The target is a NUDIX domain-containing protein.

Target sequence: MSAELNVIGGHLYLERDGMVLLGQRHPDSAYAGGQWHLLAGHVEREPARTCVAREAMEEAKLVVAEEDLALVHTVHLLDHEDAVPRVQLFFRPRRWEGEPRVLEPDKCLRWAWWPVDRLPEPTVPYTRAAIEGIRAGRLYTEIGWERRK

Starting minibinder: GEDDEDGEDDEEEDKRKELIQYIQAAIQTAEMIVEFTEEGDPKNIKTIAALTKQLVELLEEIKALLQ

In silico complex, binder last:
Amino acid sequence: MSAELNVIGGHLYLERDGMVLLGQRHPDSAYAGGQWHLLAGHVEREPARTCVAREAMEEAKLVVAEEDLALVHTVHLLDHEDAVPRVQLFFRPRRWEGEPRVLEPDKCLRWAWWPVDRLPEPTVPYTRAAIEGIRAGRLYTEIGWERRK
Amino acid sequence: GEDDEDGEDDEEEDKRKELIQYIQAAIQTAEMIVEFTEEGDPKNIKTIAALTKQLVELLEEIKALLQ
């Protein structure tokens, strides 16, 4: 039996003055419509930091150099029994340039800053868990694997 | 709503859903402003200012959707 394949996601954890940047997913989105999430994308045939830098520009017109991205959390996620499992990587930039803009309005309604200790409702559950983990200094979270035991 | 058979009703419903989400975000922003204000910690001044700017932006977007 071969190893289970996972989709890798790259996320931008952008914090400023105790506030974190979240986007509200379009209500018609197939996944988590209407919920708040971090800027993110699927990692293609590329390093994860390349993905995050690319998605920052494509989704929000934010300029982030790959070498400025530090991994600050990982979530190993299974959304439901039949889902493809996901490894969600969360990166904090040392610096960035620009102010977030909505460049993909069919996918994201708006970008907004929220206090890291008072996230809006609804926030995507694994995104909330990652932010809580980052604040607590944790490196890793598992979600959806309870049935393994 | 008498015009459920009109294709315009589907676009109107989509705009209503989007509007509701903006209103919900504005309400949450305002509630956070109140919470931070009631805490009374001077360190919250910048957070309150940022949330207030966000509230204004959300209200402008709501106004635009209603026009």
């Amino acid at each position: 039996m071969s190893a289970e394949l996972n989709v890798i996601g790259g996320h931008l954890y952008l914090e400023r003055d105790g506030m974190v940047l979240l986007g509200q997913r379009h209500p018609d989105s197939a996944y988590a419509g209407g919920q708040w999430h971090l800027l993110a994308g699927h990692v293609e045939r590329e390093p994860a930091r390349t993905c995050v830098a690319r998605e920052a520009m494509e989704e929000a017109k934010l300029v982030v150099a790959e070498e400025d991205l530090a991994l600050v959390h990982t979530v190993h996620l299974l959304d439901h029994e039949d889902a493809v499992p996901r490894v969600q990587l969360f990166f904090r930039p040392r610096r960035w340039e620009g102010e977030p803009r909505v460049l993909e309005p069919d996918k994201c309604l708006r970008w907004a800053w929220w206090p890291v200790d008072r996230l809006p409702e609804p926030t995507v559950p694994y995104t909330r868990a990652a932010i809580e983990g980052i604040r607590a200094g944790r490196l890793y979270t598992e979600i959806g694997w309870e049935r393994r035991k | 709503g008498e015009d459920d058979e009109d294709g315009e009703d589907d676009e109107e419903e989509d705009k209503r859903k989007e509007l509701i989400q903006y209103i919900q975000a504005a309400i949450q922003t305002a509630e956070m402003i109140v919470e931070f204000t009631e805490e009374g910690d001077p360190k919250n001044i910048k957070t309150i200012a940022a949330l207030t700017k966000q509230l204004v932006e959300l209200l402008e977007e709501i106004k635009a959707l209603l026009q």

Every structure and binding outcome here is a computed prediction, with no experimental measurement behind it.

## Variant 1: Q28N

Q: On the binder's first helix, Q28 lies against target W114, P120 and E121 and hydrogen-bonds to the E121 backbone. What happens with the shorter amide of Q28N?

A: The replacement is expected to hurt. No reliable bound arrangement emerges, so there are no new contacts to inspect. Asparagine has the same functional group but is one carbon shorter, which may leave it unable to reach the target backbone. Q28 stays.

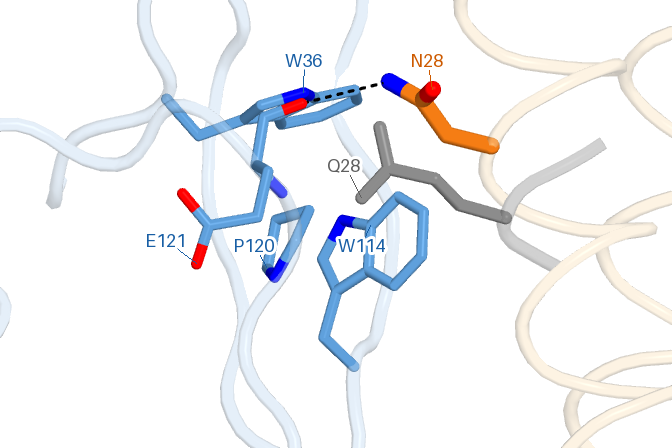
Q28N near target W114, P120 and E121, with the old side chain in gray, the new one in orange and target residues in blue. Dashes in these pictures mark polar contacts in a single prediction; the text counts only contacts that most of the models share.

## Variant 2: E18M

Q: Binder E18, also on the first helix, rests against target L109. Does it matter if E18M gives that leucine a hydrophobic neighbor?

A: The variant scores about level with the parent sequence, the best design so far, and is set aside. Methionine touches L109 just as glutamate does. The carbon stem of glutamate may already supply what this contact needs.

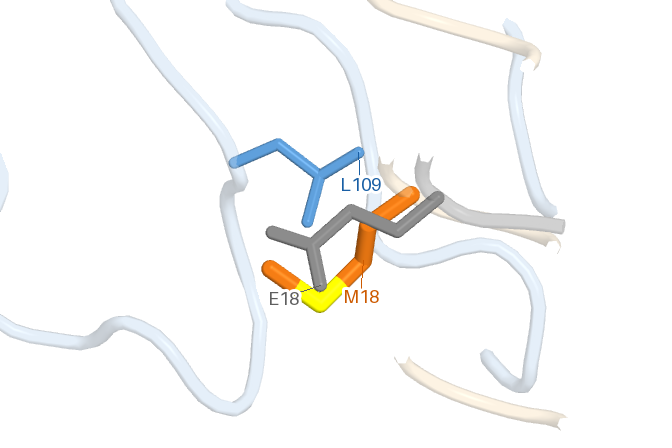
E18M beside target L109.

## Variant 3: L58I

Q: On the binder's second helix, L58 leans on target R110. What comes of moving its side-chain branch with L58I?

A: Predicted binding is essentially unchanged. Isoleucine still meets R110, although binder Y22 stops packing against that arginine. Either aliphatic shape seems adequate here, and the parent sequence keeps L58.

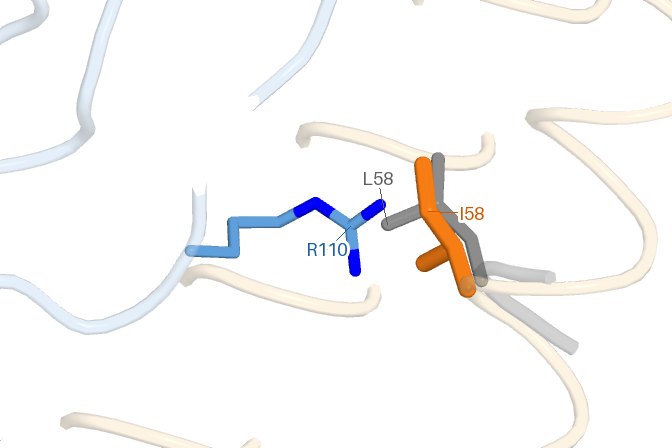
L58I beside target R110.

## Variant 4: F36N+A50Y

Q: Binder F36, on the first helix, covers target P115 and R118, while A50, on the second, only grazes target M19. How does F36N+A50Y fare?

A: The pair is predicted to bind more weakly, and its position on the target is uncertain. Asparagine may give up useful ring packing, or tyrosine may crowd the area around M19. Because they change together, neither can be singled out, and both are dropped.

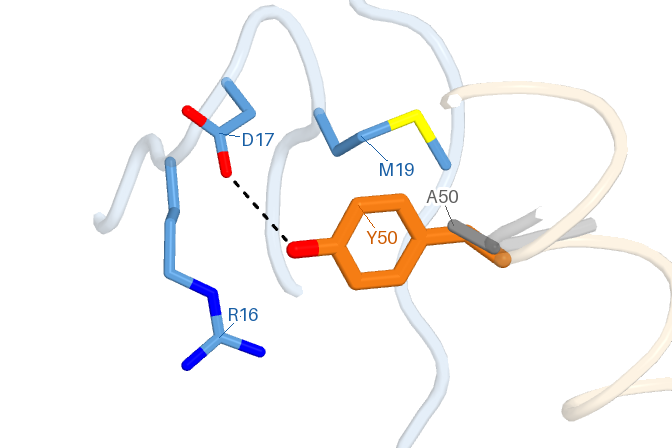
A50Y with target R16, D17 and M19.

## Variant 5: Q28I

Q: Binder Q28 combines packing against target W114, P120 and E121 with a backbone hydrogen bond. What does the purely hydrophobic Q28I do there?

A: It scores below the parent sequence and yields no dependable complex. An isoleucine side chain cannot make the hydrogen bond. Taken with Q28N, this suggests that the site needs both the reach and the polar tip of glutamine, which is retained.

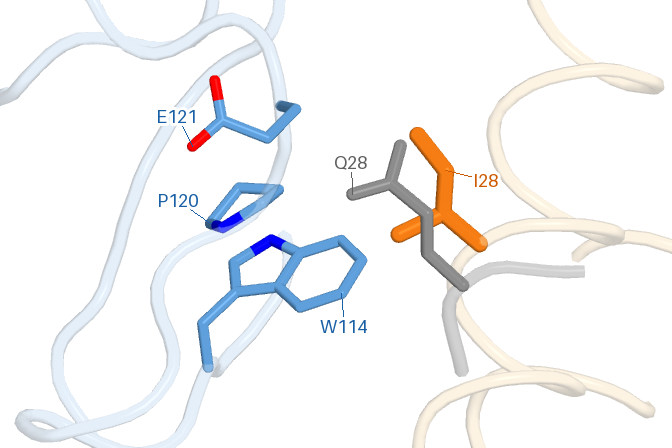
Q28I near target W114, P120 and E121.

## Variant 6: M32I

Q: M32, on the binder's first helix, contacts target W114, P115 and R118. What is the effect of the shorter, branched M32I?

A: This replacement is expected to help, and it enters the parent sequence. I32 keeps W114 and R118 but loses P115 in this model, so added contacts do not explain the gain. One possibility is that the stiffer isoleucine gives up less freedom on binding than methionine does.

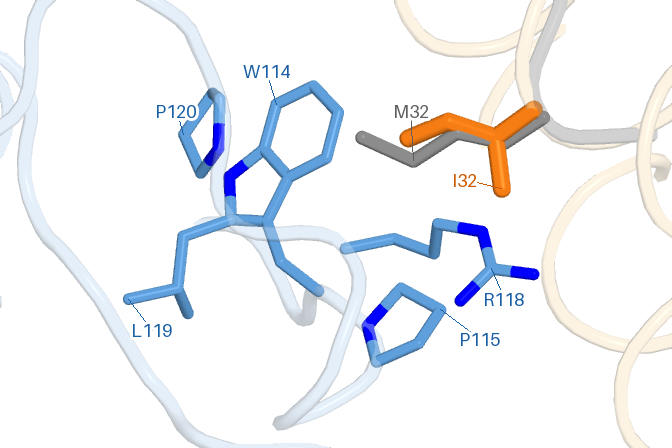
M32I among target W114, P115 and R118.

## Variant 7: Q54W

Q: Binder Q54, on the second helix, hydrogen-bonds to the backbone of target W113. How does the interface respond to Q54W?

A: Predicted binding is much weaker, and the binder cannot be placed with confidence. W113 belongs to a strand whose backbone offers a partner for a slim polar side chain. A bulky indole probably disrupts that pairing and is hard to fit alongside the strand. Q54 remains.

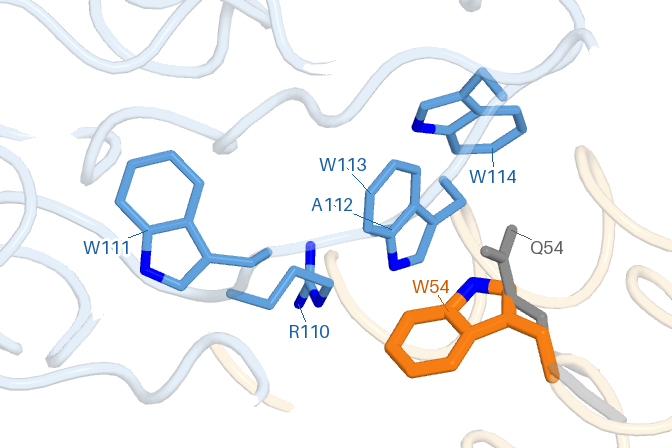
Q54W overlaid on the pose of the parent sequence, beside target A112, W113 and W114.

## Variant 8: I32F

Q: Binder I32 now sits against target W114 and R118. What if I32F puts an aromatic ring in that space?

A: The variant scores below the parent sequence, so I32 stays. Phenylalanine reaches target P115 and L119 as well as W114 and R118, yet the wider contact brings no benefit. With methionine also trailing isoleucine, a compact side chain appears to fit this spot better than a long or bulky one.

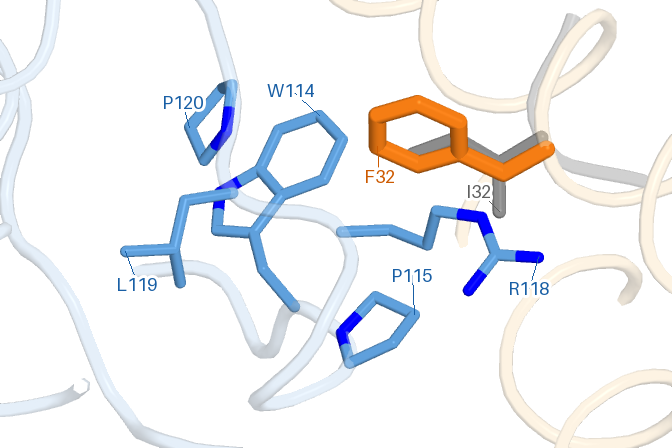
I32F with target W114, P115, R118 and L119.

## Variant 9: T47P

Q: T47, on the binder's second helix, just brushes target D17 and P115. What follows from T47P?

A: The prediction hardly moves, and the replacement is not kept. Proline makes no consistent contact with the target, while binder I32 regains target P115. Proline often disturbs helices, so its tolerance here may reflect a forgiving position where threonine contributes little.

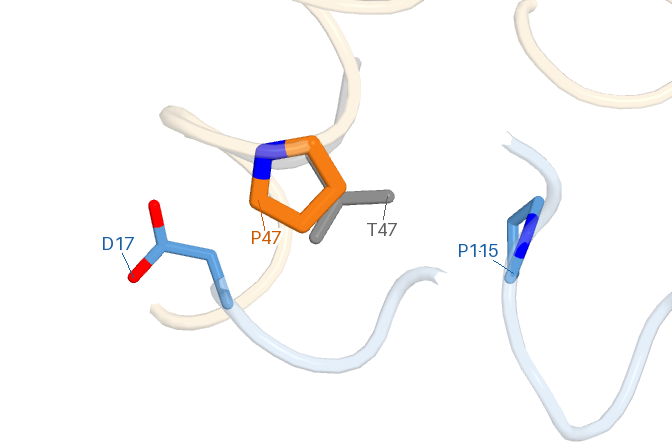
T47P near target D17 and P115.

## Variant 10: T29R

Q: Binder T29, on the first helix, makes only glancing contact with target W114. What does the long, charged side chain of T29R bring?

A: It is expected to hurt badly, and no trustworthy bound structure results. Position 29 adjoins binder Q28 and lies about a turn from I32, both of which rest on W114. Arginine may crowd this cluster or bury an unpaired charge, so light contact need not mean spare room. T29 is retained.

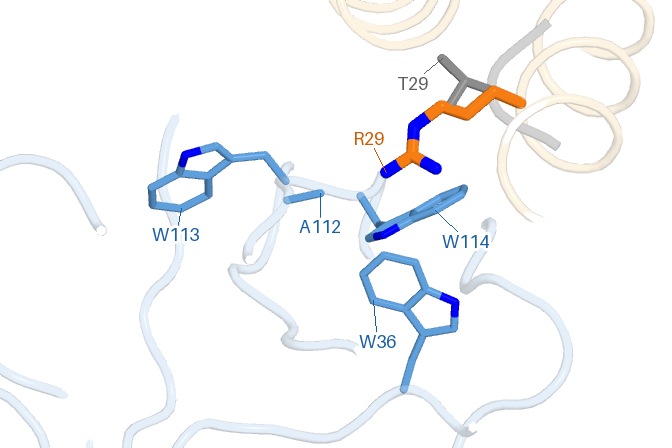
T29R with target W36, A112, W113 and W114.

## Variant 11: F36I

Q: The ring of binder F36 lies over target P115 and R118. How does another hydrophobic residue compare in F36I?

A: The variant is predicted to bind more weakly and is discarded. I36 scarcely reaches either partner, although binder I32 picks up P115. The likely loss is the broad, flat face of phenylalanine, which suits both a proline ring and an arginine side chain.

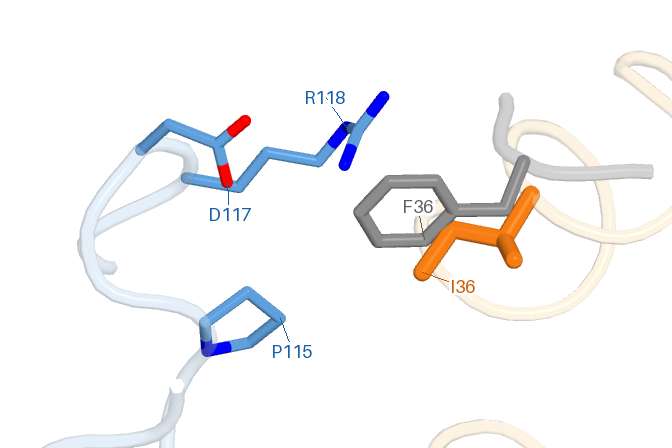
F36I beside target P115, D117 and R118.

## Variant 12: Q54Y

Q: Binder Q54 still holds its hydrogen bond to the target W113 backbone. What happens with Q54Y, which offers a ring tipped with a hydroxyl?

A: It scores far below the parent sequence, with no well-defined binding mode. Tyrosine can form hydrogen bonds, but its rigid ring probably puts the hydroxyl out of position. Both aromatic replacements point to a need for a slender polar residue, and Q54 stays.

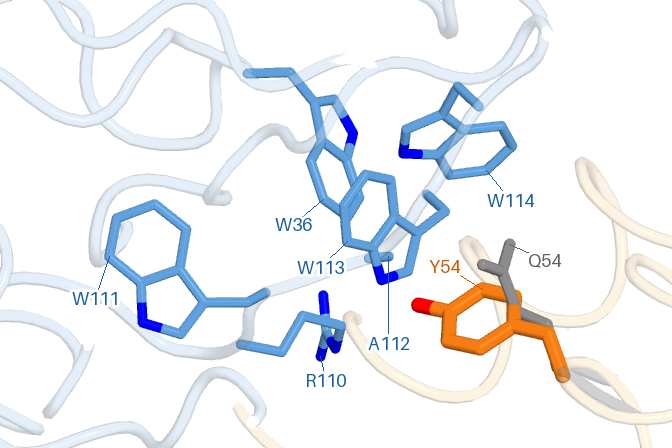
Q54Y overlaid on the pose of the parent sequence, near target A112, W113 and W114.

## Variant 13: Q21L

Q: On the binder's first helix, Q21 touches target Q24, P27 and L109. What does exchanging its amide for hydrocarbon in Q21L do?

A: Tighter binding is predicted, and L21 is carried forward. Leucine keeps those neighbors and adds target G34. Unlike the glutamines at binder positions 28 and 54, Q21 shows no hydrogen bond to the target, so a nonpolar residue plausibly suits the proline and leucine surface better.

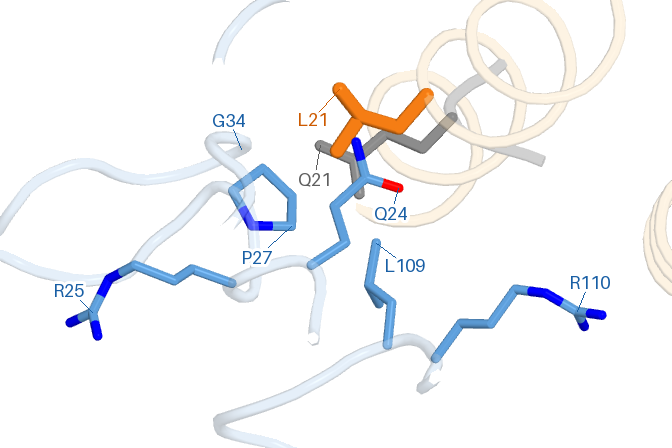
Q21L among target Q24, P27, G34 and L109.

## Variant 14: E18K+A50V

Q: Binder E18 contacts target L109, and binder A50 hardly reaches target M19. Where does E18K+A50V, a charge reversal plus a modest enlargement, land?

A: It scores above the parent sequence, and both replacements are kept. K18 touches target H26 as well as L109, and V50 settles against M19. Elsewhere, binder Y22 gains packing with L109, binder K46 meets target D17 and forms a salt bridge with it, and binder L21 loses target Q24. Fuller packing or the new charge pair could be responsible, but neither replacement is tested alone.

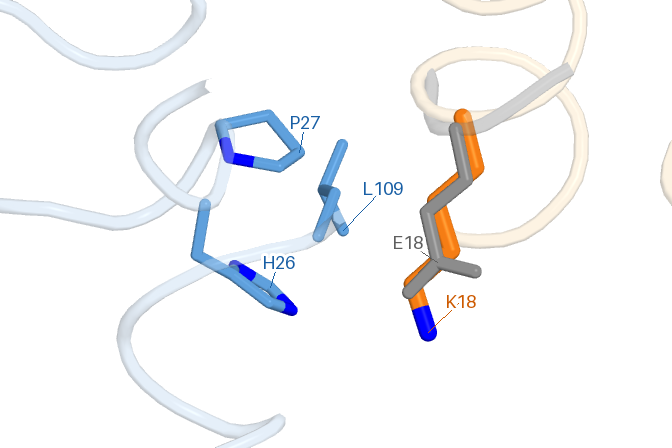
E18K near target H26, P27 and L109.

## Variant 15: T47K

Q: In the current parent sequence, binder T47 rests against target M19. How does the longer, positively charged T47K perform?

A: It is predicted to bind more tightly and is adopted. K47 spans target G18 and M19, and binder V50 gains target W113, while binder K46 loses its packing against target D17. The reach of lysine probably matters. Its charge may also suit the nearby D17, though K47 shows no salt bridge.

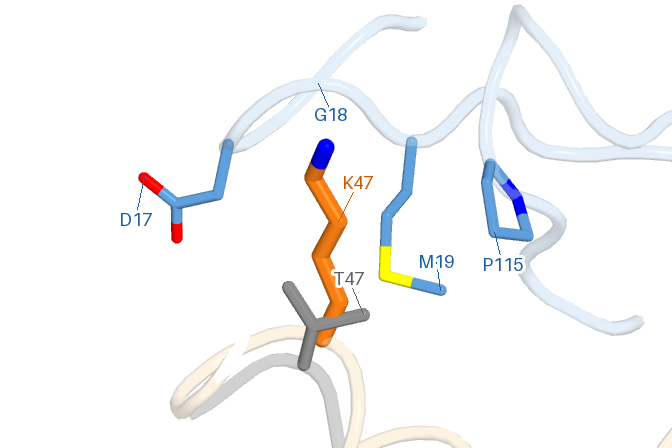
T47K with target D17, G18 and M19.

## Variant 16: K47L

Q: Binder K47 lies along target G18 and M19. What changes when K47L makes it shorter and uncharged?

A: The replacement is expected to hurt, so K47 stays. Leucine holds M19 but misses G18, and binder V50 loses target W113. Threonine and proline also miss G18 in earlier variants, suggesting that length, perhaps with charge, counts for more here than hydrophobicity.

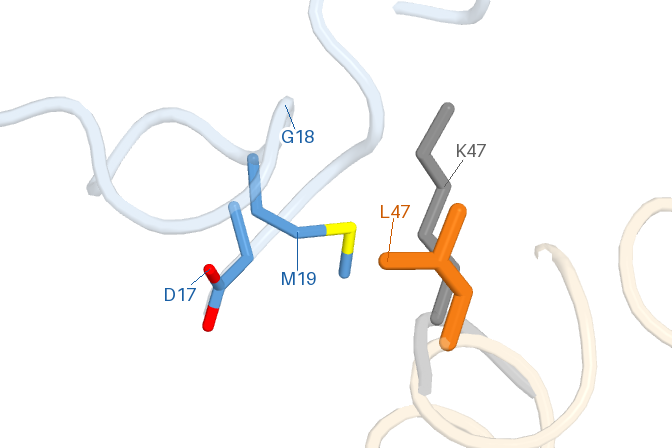
K47L beside target D17, G18 and M19.

## The resulting design

The best design overall is variant 15, which carries E18K+Q21L+M32I+T47K+A50V. It scores far above the starting design, and its interface is confidently predicted.

Final sequence: GEDDEDGEDDEEEDKRKKLILYIQAAIQTAEIIVEFTEEGDPKNIKKIAVLTKQLVELLEEIKALLQ

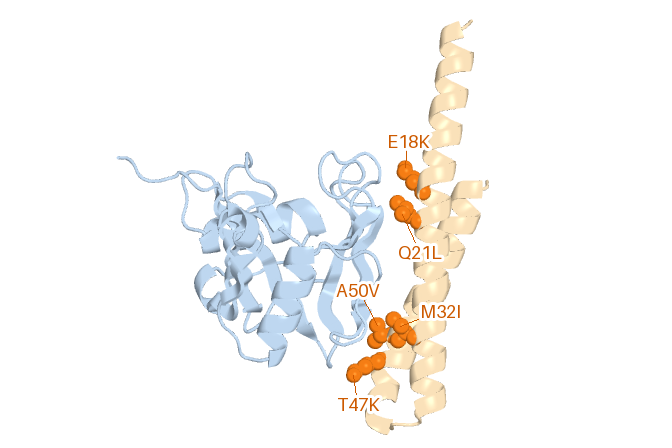
The whole final complex, with the target in pale blue, the binder in pale orange and side chains that differ from the start as orange spheres.

## What this target wants

The predictions favor two helices covering the target strand from L109 to P115 and the neighboring loops. Binder positions 28 and 54 do best as glutamines, hydrogen-bonded to the backbones of target E121 and W113, respectively. Around target W114, P115 and R118, the preferred pairing is a compact isoleucine at binder position 32 with an aromatic ring at 36.

The models also favor leucine at binder position 21, against target P27 and L109, and a long lysine at 47, along target G18 and M19. Binder K18 and V50 are supported only as a pair, while position 58 accepts leucine or isoleucine. Salt bridges join binder E35 and E39 to target R118, binder E61 to target R110, and binder K17 to target D28, though no variant tests their worth.

The predictions argue most strongly against aromatic residues at binder position 54 and arginine at 29. They also disfavor a shortened or nonpolar residue at 28, phenylalanine at 32, isoleucine at 36 and leucine in place of lysine at 47.